A tyrosine sits on a loop of our target, offering a binder both an aromatic ring to lean on and a hydroxyl for hydrogen bonding. The target is a winged helix-turn-helix transcriptional regulator from Haloferacales, and our binder is a nanobody. Every structure and every shift in binding we discuss is computed, not measured.

Here is the target: MNPEHLRDADKGILDELKTGRANAPLLAERLDYSKQYVRERLVILKREGHIRSLGYGLYEFVNDPRETHGED

And here is the starting nanobody: DVQLVESGGGLVQPGGSLRLSCAASGDIFSIISMGWYRQAPGKQRELVATIFDNGRTYYADSVKGRFTISRDNAKNTVYLQMNSLRPEDTAVYYCNAAVRLRSGRYEEYWGQGTLVTVSS

The two are predicted to dock like this:
Amino acid sequence: MNPEHLRDADKGILDELKTGRANAPLLAERLDYSKQYVRERLVILKREGHIRSLGYGLYEFVNDPRETHGED
Amino acid sequence: DVQLVESGGGLVQPGGSLRLSCAASGDIFSIISMGWYRQAPGKQRELVATIFDNGRTYYADSVKGRFTISRDNAKNTVYLQMNSLRPEDTAVYYCNAAVRLRSGRYEEYWGQGTLVTVSS
Repeated sequence: MNPEHLRDADKGILDELKTGRANAPLLAERLDYSKQYVRERLVILKREGHIRSLGYGLYEFVNDPRETHGED
Repeated sequence: DVQLVESGGGLVQPGGSLRLSCAASGDIFSIISMGWYRQAPGKQRELVATIFDNGRTYYADSVKGRFTISRDNAKNTVYLQMNSLRPEDTAVYYCNAAVRLRSGRYEEYWGQGTLVTVSS
């Protein structure tokens, strides 16, 4: 997705997942958002191809649109 | 298949301590996360603590500062050290793991549960 469309929560989720796999409870606590809001943003980031679901509420990092656009 | 075996539950007085263990065995390529849930009578199962493969931990607010999750990677075993126990901690505690099987599939497994009773 276009990096200027990333919300602050999206940026935080991507940064956290770069360091390891996580679920919504961990991300919500570390980023100080509600679990529900994090789940909504995880759905969007997954649909845009930036993260991958492993099932069972676990996610892993795929790519960061900020790095692809910003490094070119 | 993967099996999770919990141990360490029991009866303890308020303010006491218990240590739960959960060992994973079977068709394991790698463990992605291990953790503990609990269910008290008449309540829904709730997440207590999780440890991820990169060492990060999550704790429910109700147990922060009192419970510590740790993992022995060589033994595929997770521990829950429970200190300053309260009657409200009374529940069946279930071990949970997200595992990558040797087939490459990711699967979730649950233990049978171990009862923790905090009462005088």

Each step mutates the best design so far, which we call the reference.

## Step 1: CDR2 arginine

We begin with R56S, and the predicted consequence is a large loss of binding. Binder R56 forms a salt bridge with target E16, hydrogen bonds to T19 and rests against L26, although it lies near the like-charged R30. Serine probably cannot span that network, and no reliable pose emerges.

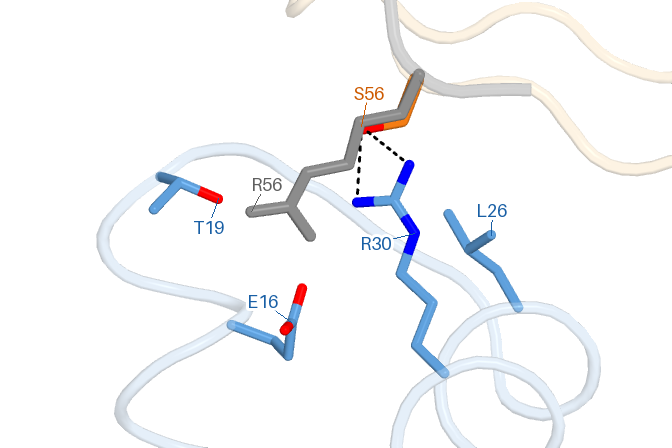
R56S, with the old side chain gray, the new one orange, and target E16, T19, L26 and R30 blue. Throughout, dashed lines are the polar contacts of just the one model drawn; only those that persist from model to model count as bonds in the text.

## Step 2: Across the loops

With I32G, R56S and E108Q, predicted binding heads sharply downward. Besides losing the arginine, we remove the CDR1 side chain lying against target R21 and L58, and neutralize a CDR3 charge beside target Y56. The binder finds no settled position, which R56S alone could explain.

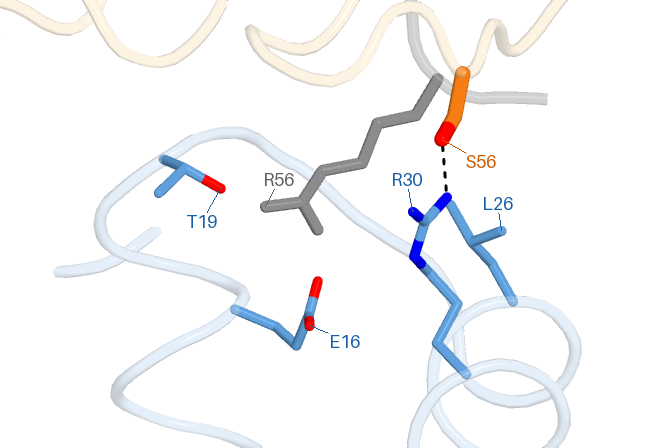
R56S among target E16, T19, L26 and R30.

## Step 3: CDR3 arginine

Now look at R102S: the prediction is that it reduces binding. Binder R102 has no lasting contact with the target, yet the pose becomes uncertain with serine. The contacts do not explain this one.

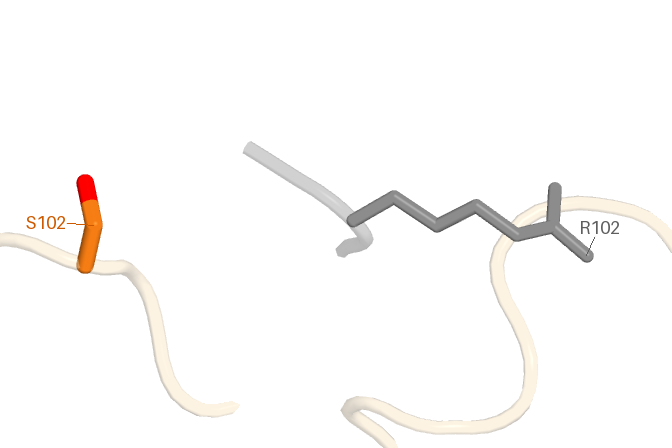
R102S laid onto the earlier pose, with no target residue close enough to draw.

## Step 4: Valine in CDR1

For S33V, R56S and E108Q together, the modelled interface binds about as well as before, so the reference stays. Valine packs against target L58, which serine only grazed. Binder S56 hydrogen bonds to target R30, and binder Q108 keeps the contact with target Y56. Apparently S33V, E108Q or both offset the missing arginine.

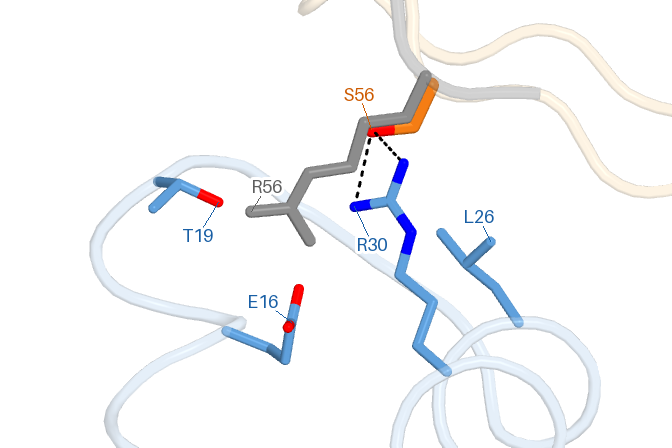
R56S beside target E16, T19, L26 and R30.

## Step 5: CDR1 neighbours

The I32G, S33V and R56S variant is expected to bind far more weakly than the reference. It has no dependable pose, so valine does not guarantee a rescue. Compared with step 4, it lacks both binder I32, with its hydrophobic packing, and Q108; either could matter.

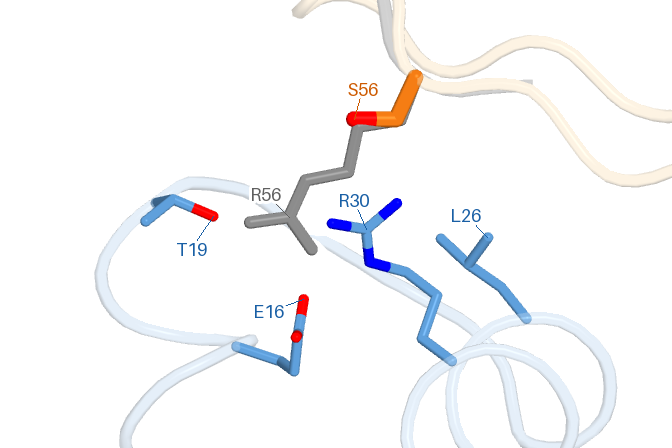
R56S laid onto the earlier pose, with target E16, T19, L26 and R30.

## Step 6: Facing the tyrosine

If we make E108L, the nanobody is predicted to bind better, and this becomes our reference. Both side chains pack from CDR3 against target Y56. An uncharged leucine plausibly suits that ring better than a carboxylate, which prefers water.

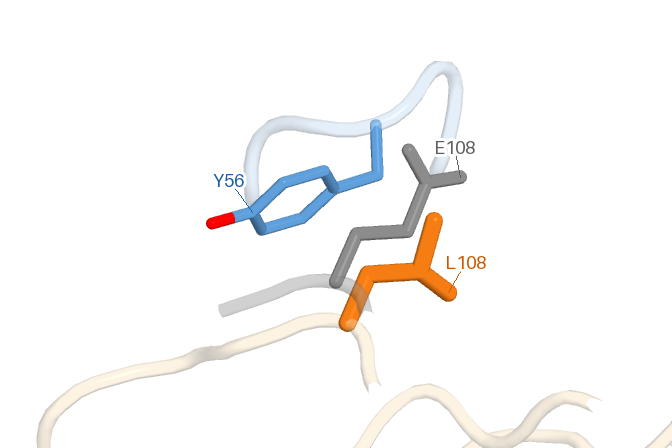
E108L next to target Y56.

## Step 7: Methionine and glutamate

F52M with L108E brings a large predicted loss. In CDR2, binder F52 nestles against target A22, N23, L26 and L58. We trade that rigid ring for a flexible chain while undoing step 6, and no clear pose survives. Both mutations may contribute.

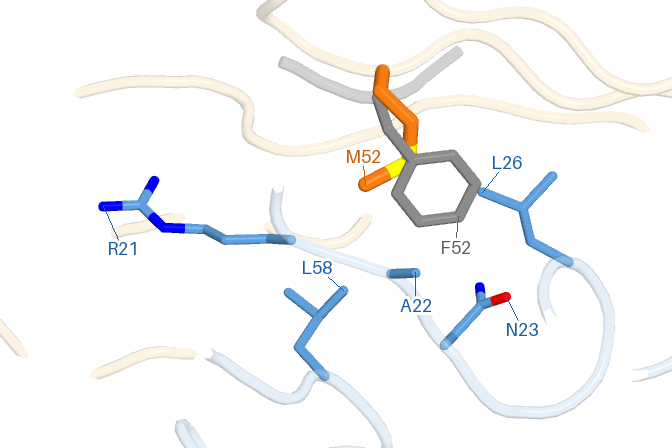
F52M amid target R21, A22, N23, L26 and L58.

## Step 8: Position 52 alone

For F52T, the computed direction is steeply down. Here the mutation is isolated, and it suffices to unsettle the complex. Small, polar threonine presumably cannot fill the space between the target's leucines as phenylalanine does.

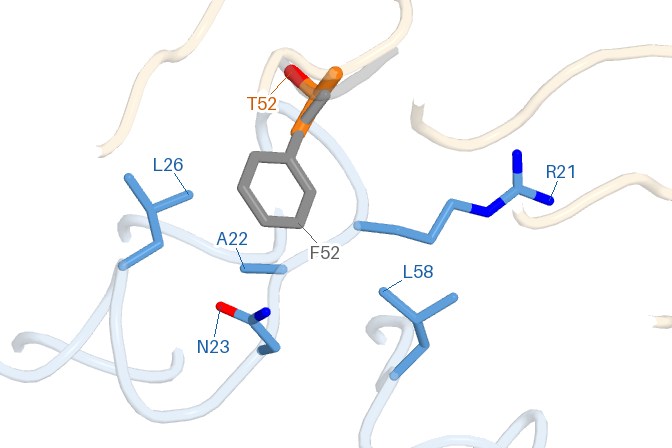
F52T laid onto the earlier pose, with target R21, A22, N23, L26 and L58.

## Step 9: Along CDR2

Consider F52M, D53N and R56Y, which are predicted to reduce binding greatly. The phenylalanine goes, as do the charges behind the salt bridges from binder D53 to target R21 and binder R56 to target E16. Without a trustworthy pose, we cannot say what the replacements do.

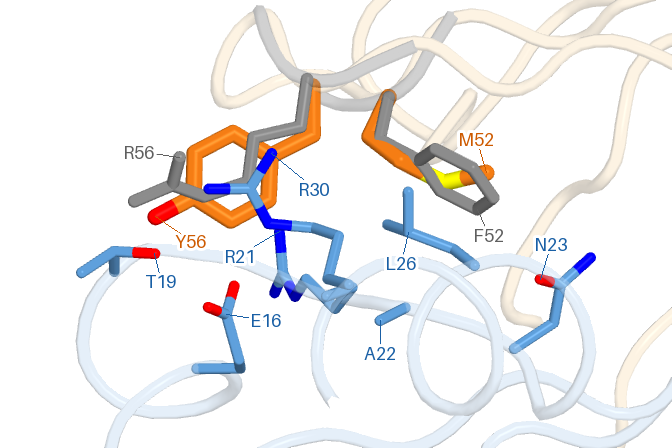
R56Y and F52M laid onto the earlier pose, with target residues including E16, R21 and L26.

## Step 10: Around a strand leucine

With S33V and A98T, the modelled interface binds better, and we carry both forward. The old side chains only brush target L58, whereas both new ones pack against it. Slightly larger, branched residues probably fill spare room, though we cannot divide the credit.

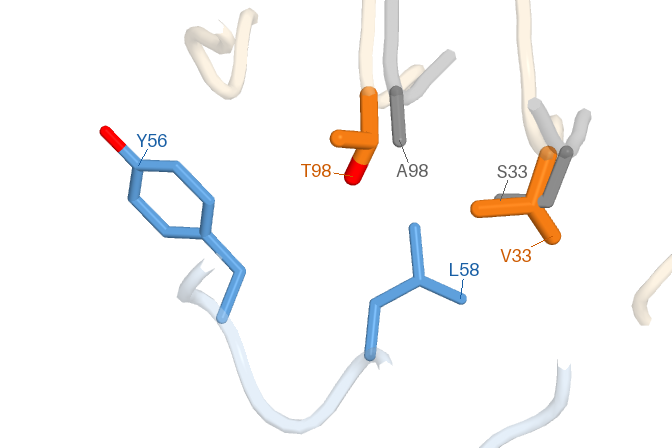
A98T and S33V with target Y56 and L58.

## Step 11: CDR2 and CDR3

The R56S, Y106A and L108Q variant is expected to bind more strongly than the reference, and replaces it. Binder S56 gives up the salt bridge to target E16, but hydrogen bonds to R30 where like charges had met. Alanine surrenders the tyrosine's hydrogen bond to target R21 and most contact with L54. Glutamine keeps the packing on target Y56 and adds a backbone hydrogen bond, while binder D53 engages target R21 more closely.

Notice that S56 again has V33 and Q108 for company, as in step 4. Its effect seems to depend on context.

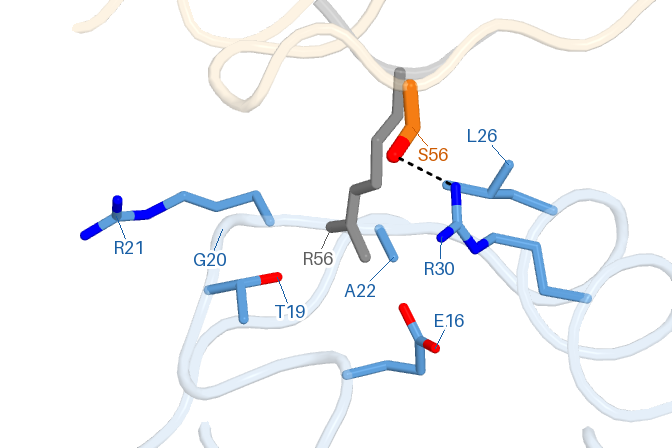
R56S with target residues including E16, T19, R21, L26 and R30.

## Step 12: Histidine and threonine

Make N54H and Y58T, and the nanobody is predicted to bind far worse. Binder N54 had hydrogen bonded to target T19, while binder Y58 covered helical target residues P25, L26 and E29. Now the pose changes: histidine just grazes target R52, and threonine has no steady partner. Losing either foothold might cause the shift.

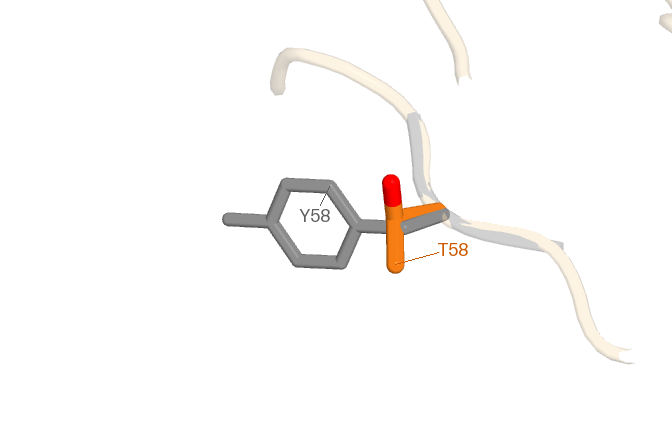
Y58T, with the old binder laid onto the new pose and no target residue close enough to draw.

## Step 13: CDR3 charges

The computed consequence of R100L and Q108D is a heavy loss. Leucine ends binder R100's proximity to positive target R21, but also its salt bridge with E60. Aspartate returns negative charge to the position facing target Y56. Either cost could explain why the pose is no longer defined.

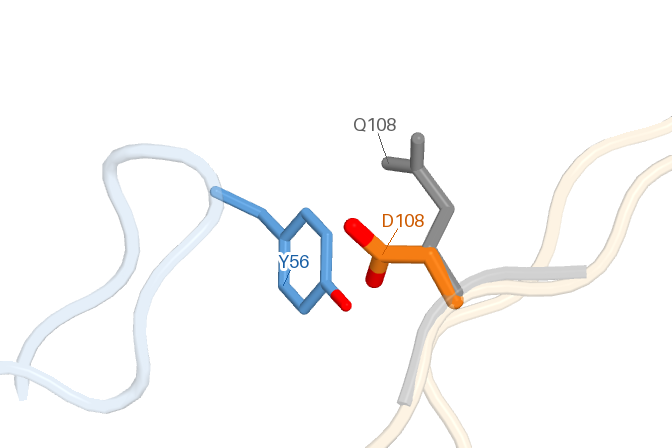
Q108D laid onto the earlier pose, beside target Y56.

## Step 14: CDR1 and CDR3

I32N, A106Y and Q108E send predicted binding far downward. No convincing complex forms. Binder I32 had packed against target R21 and L54, a job polar asparagine may do poorly. The other mutations restore starting residues, including the acid by target Y56, so the blame remains unassigned.

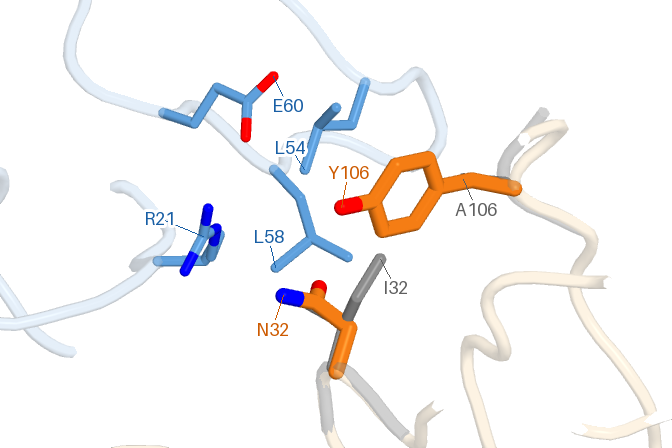
A106Y and I32N laid onto the earlier pose, with target R21, L54, L58 and E60.

## Step 15: Phenylalanine and aspartates

Take Y58F, T98D and E107D: the prediction is much reduced binding. We lose the hydroxyl that bonds to target K35, put charge against target L58, and shorten the side chain that hydrogen bonds to target Y56. Burying aspartate against leucine is a likely cost, but we have no reliable pose to check.

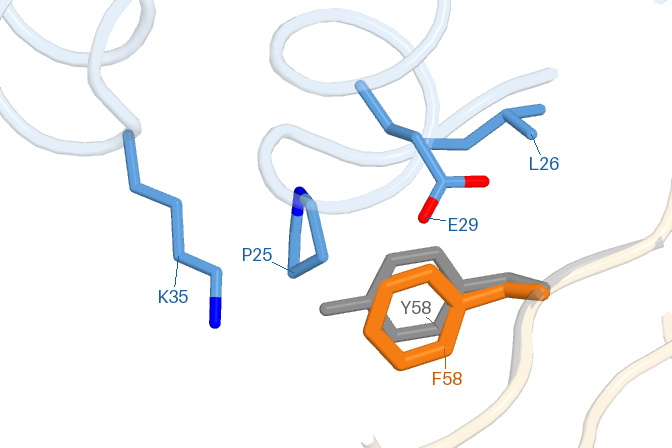
Y58F laid onto the earlier pose, with target P25, L26, E29 and K35.

## Step 16: Leucine and serine

For Y58L with R102S, the modelled interface binds better, giving a new reference. The binder's leucine retains the packing on target P25, L26 and E29 without the hydrogen bond to K35, suggesting that hydrophobic coverage is enough here. Binder position 102 still makes no steady contact. R102S was unfavorable in step 3, and the contacts do not fully explain this gain.

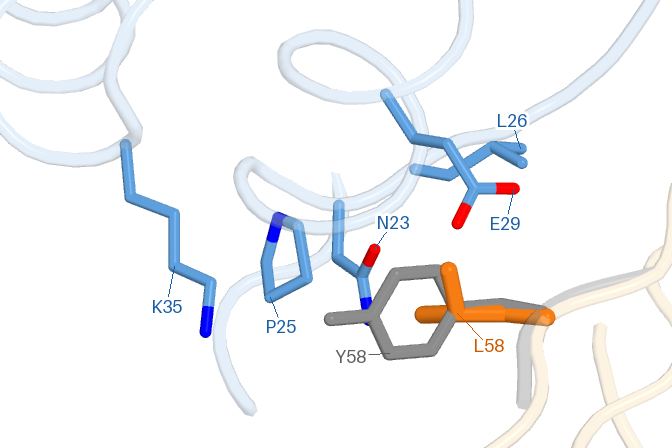
Y58L with target N23, P25, L26, E29 and K35.

## Step 17: Isoleucine and proline

The F52I and T98P variant is expected to show far weaker binding than the reference. Both original residues touch target L58, and without them the pose is unresolved. Isoleucine may not match the ring's flat surface, and proline may distort CDR3.

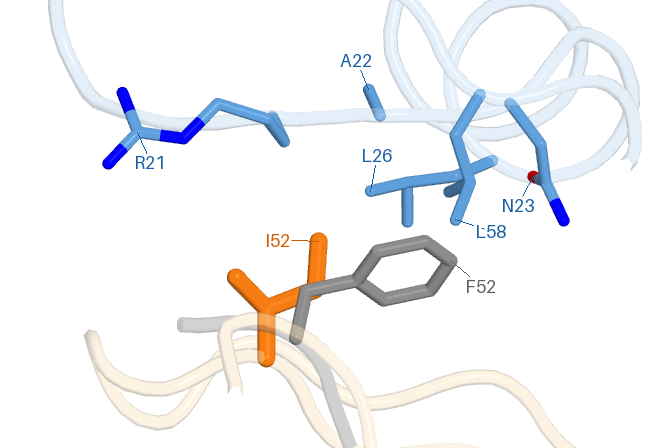
F52I laid onto the earlier pose, with target R21, A22, N23, L26 and L58.

## Step 18: Aspartate and tryptophan

If we make T98D and Q108W, the nanobody is predicted to bind much worse. Charge again replaces threonine beside target L58, and bulky tryptophan may crowd target Y56 where glutamine fitted. No credible pose appears, and the reference stands.

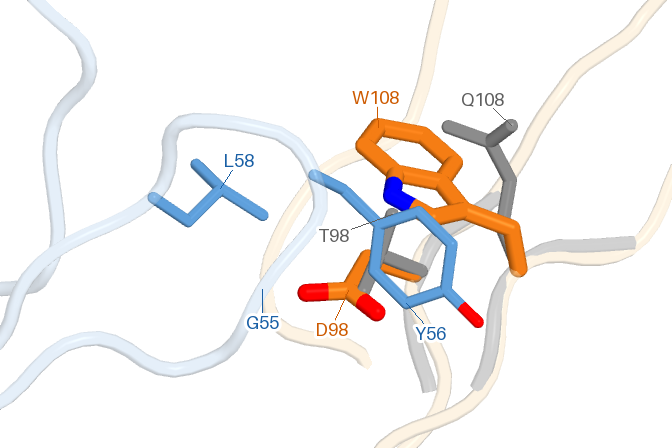
Q108W and T98D laid onto the earlier pose, with target G55, Y56 and L58.

## What the target wants

The best design comes from step 16 and is predicted to bind far better than the start. It carries S33V, R56S, Y58L, A98T, R102S, Y106A and E108Q.

Here is its sequence: DVQLVESGGGLVQPGGSLRLSCAASGDIFSIIVMGWYRQAPGKQRELVATIFDNGSTLYADSVKGRFTISRDNAKNTVYLQMNSLRPEDTAVYYCNATVRLSSGRAEQYWGQGTLVTVSS

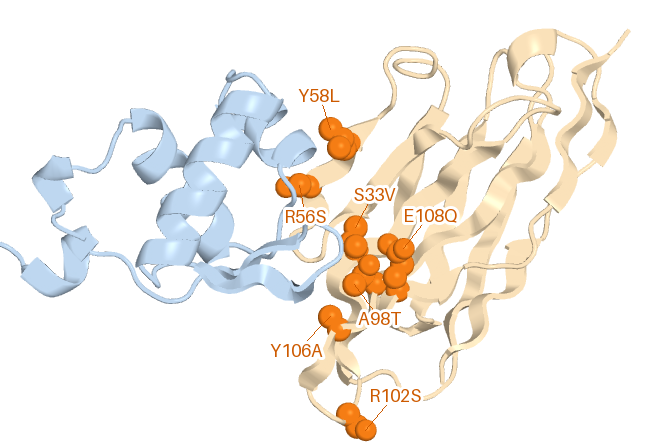
The whole final complex, with the target pale blue, the binder pale orange and side chains that differ from the start as orange spheres.

The predictions favor a hydrophobic center. Binder F52 lies against target A22, N23, L26 and L58, and small, branched residues at binder 33 and 98 add packing on that last leucine. Binder I32 covers target R21 and L54, while a sizeable hydrophobic residue at binder 58 covers the target's helix at P25.

Around this center, they favor polar partners: binder D53, K64 and R100 pair with target R21, E29 and E60, respectively, and binder N54 and E107 hydrogen bond to target T19 and Y56. Binder 108 does best with uncharged leucine or glutamine. Serine at binder 56 can engage target R30, but fares well here only alongside binder I32, V33 and Q108.

Above all, the predictions argue against replacing binder F52. More tentatively, since these mutations come in groups, they discourage giving up binder I32 or placing an acid at binder 98, against the target's leucine.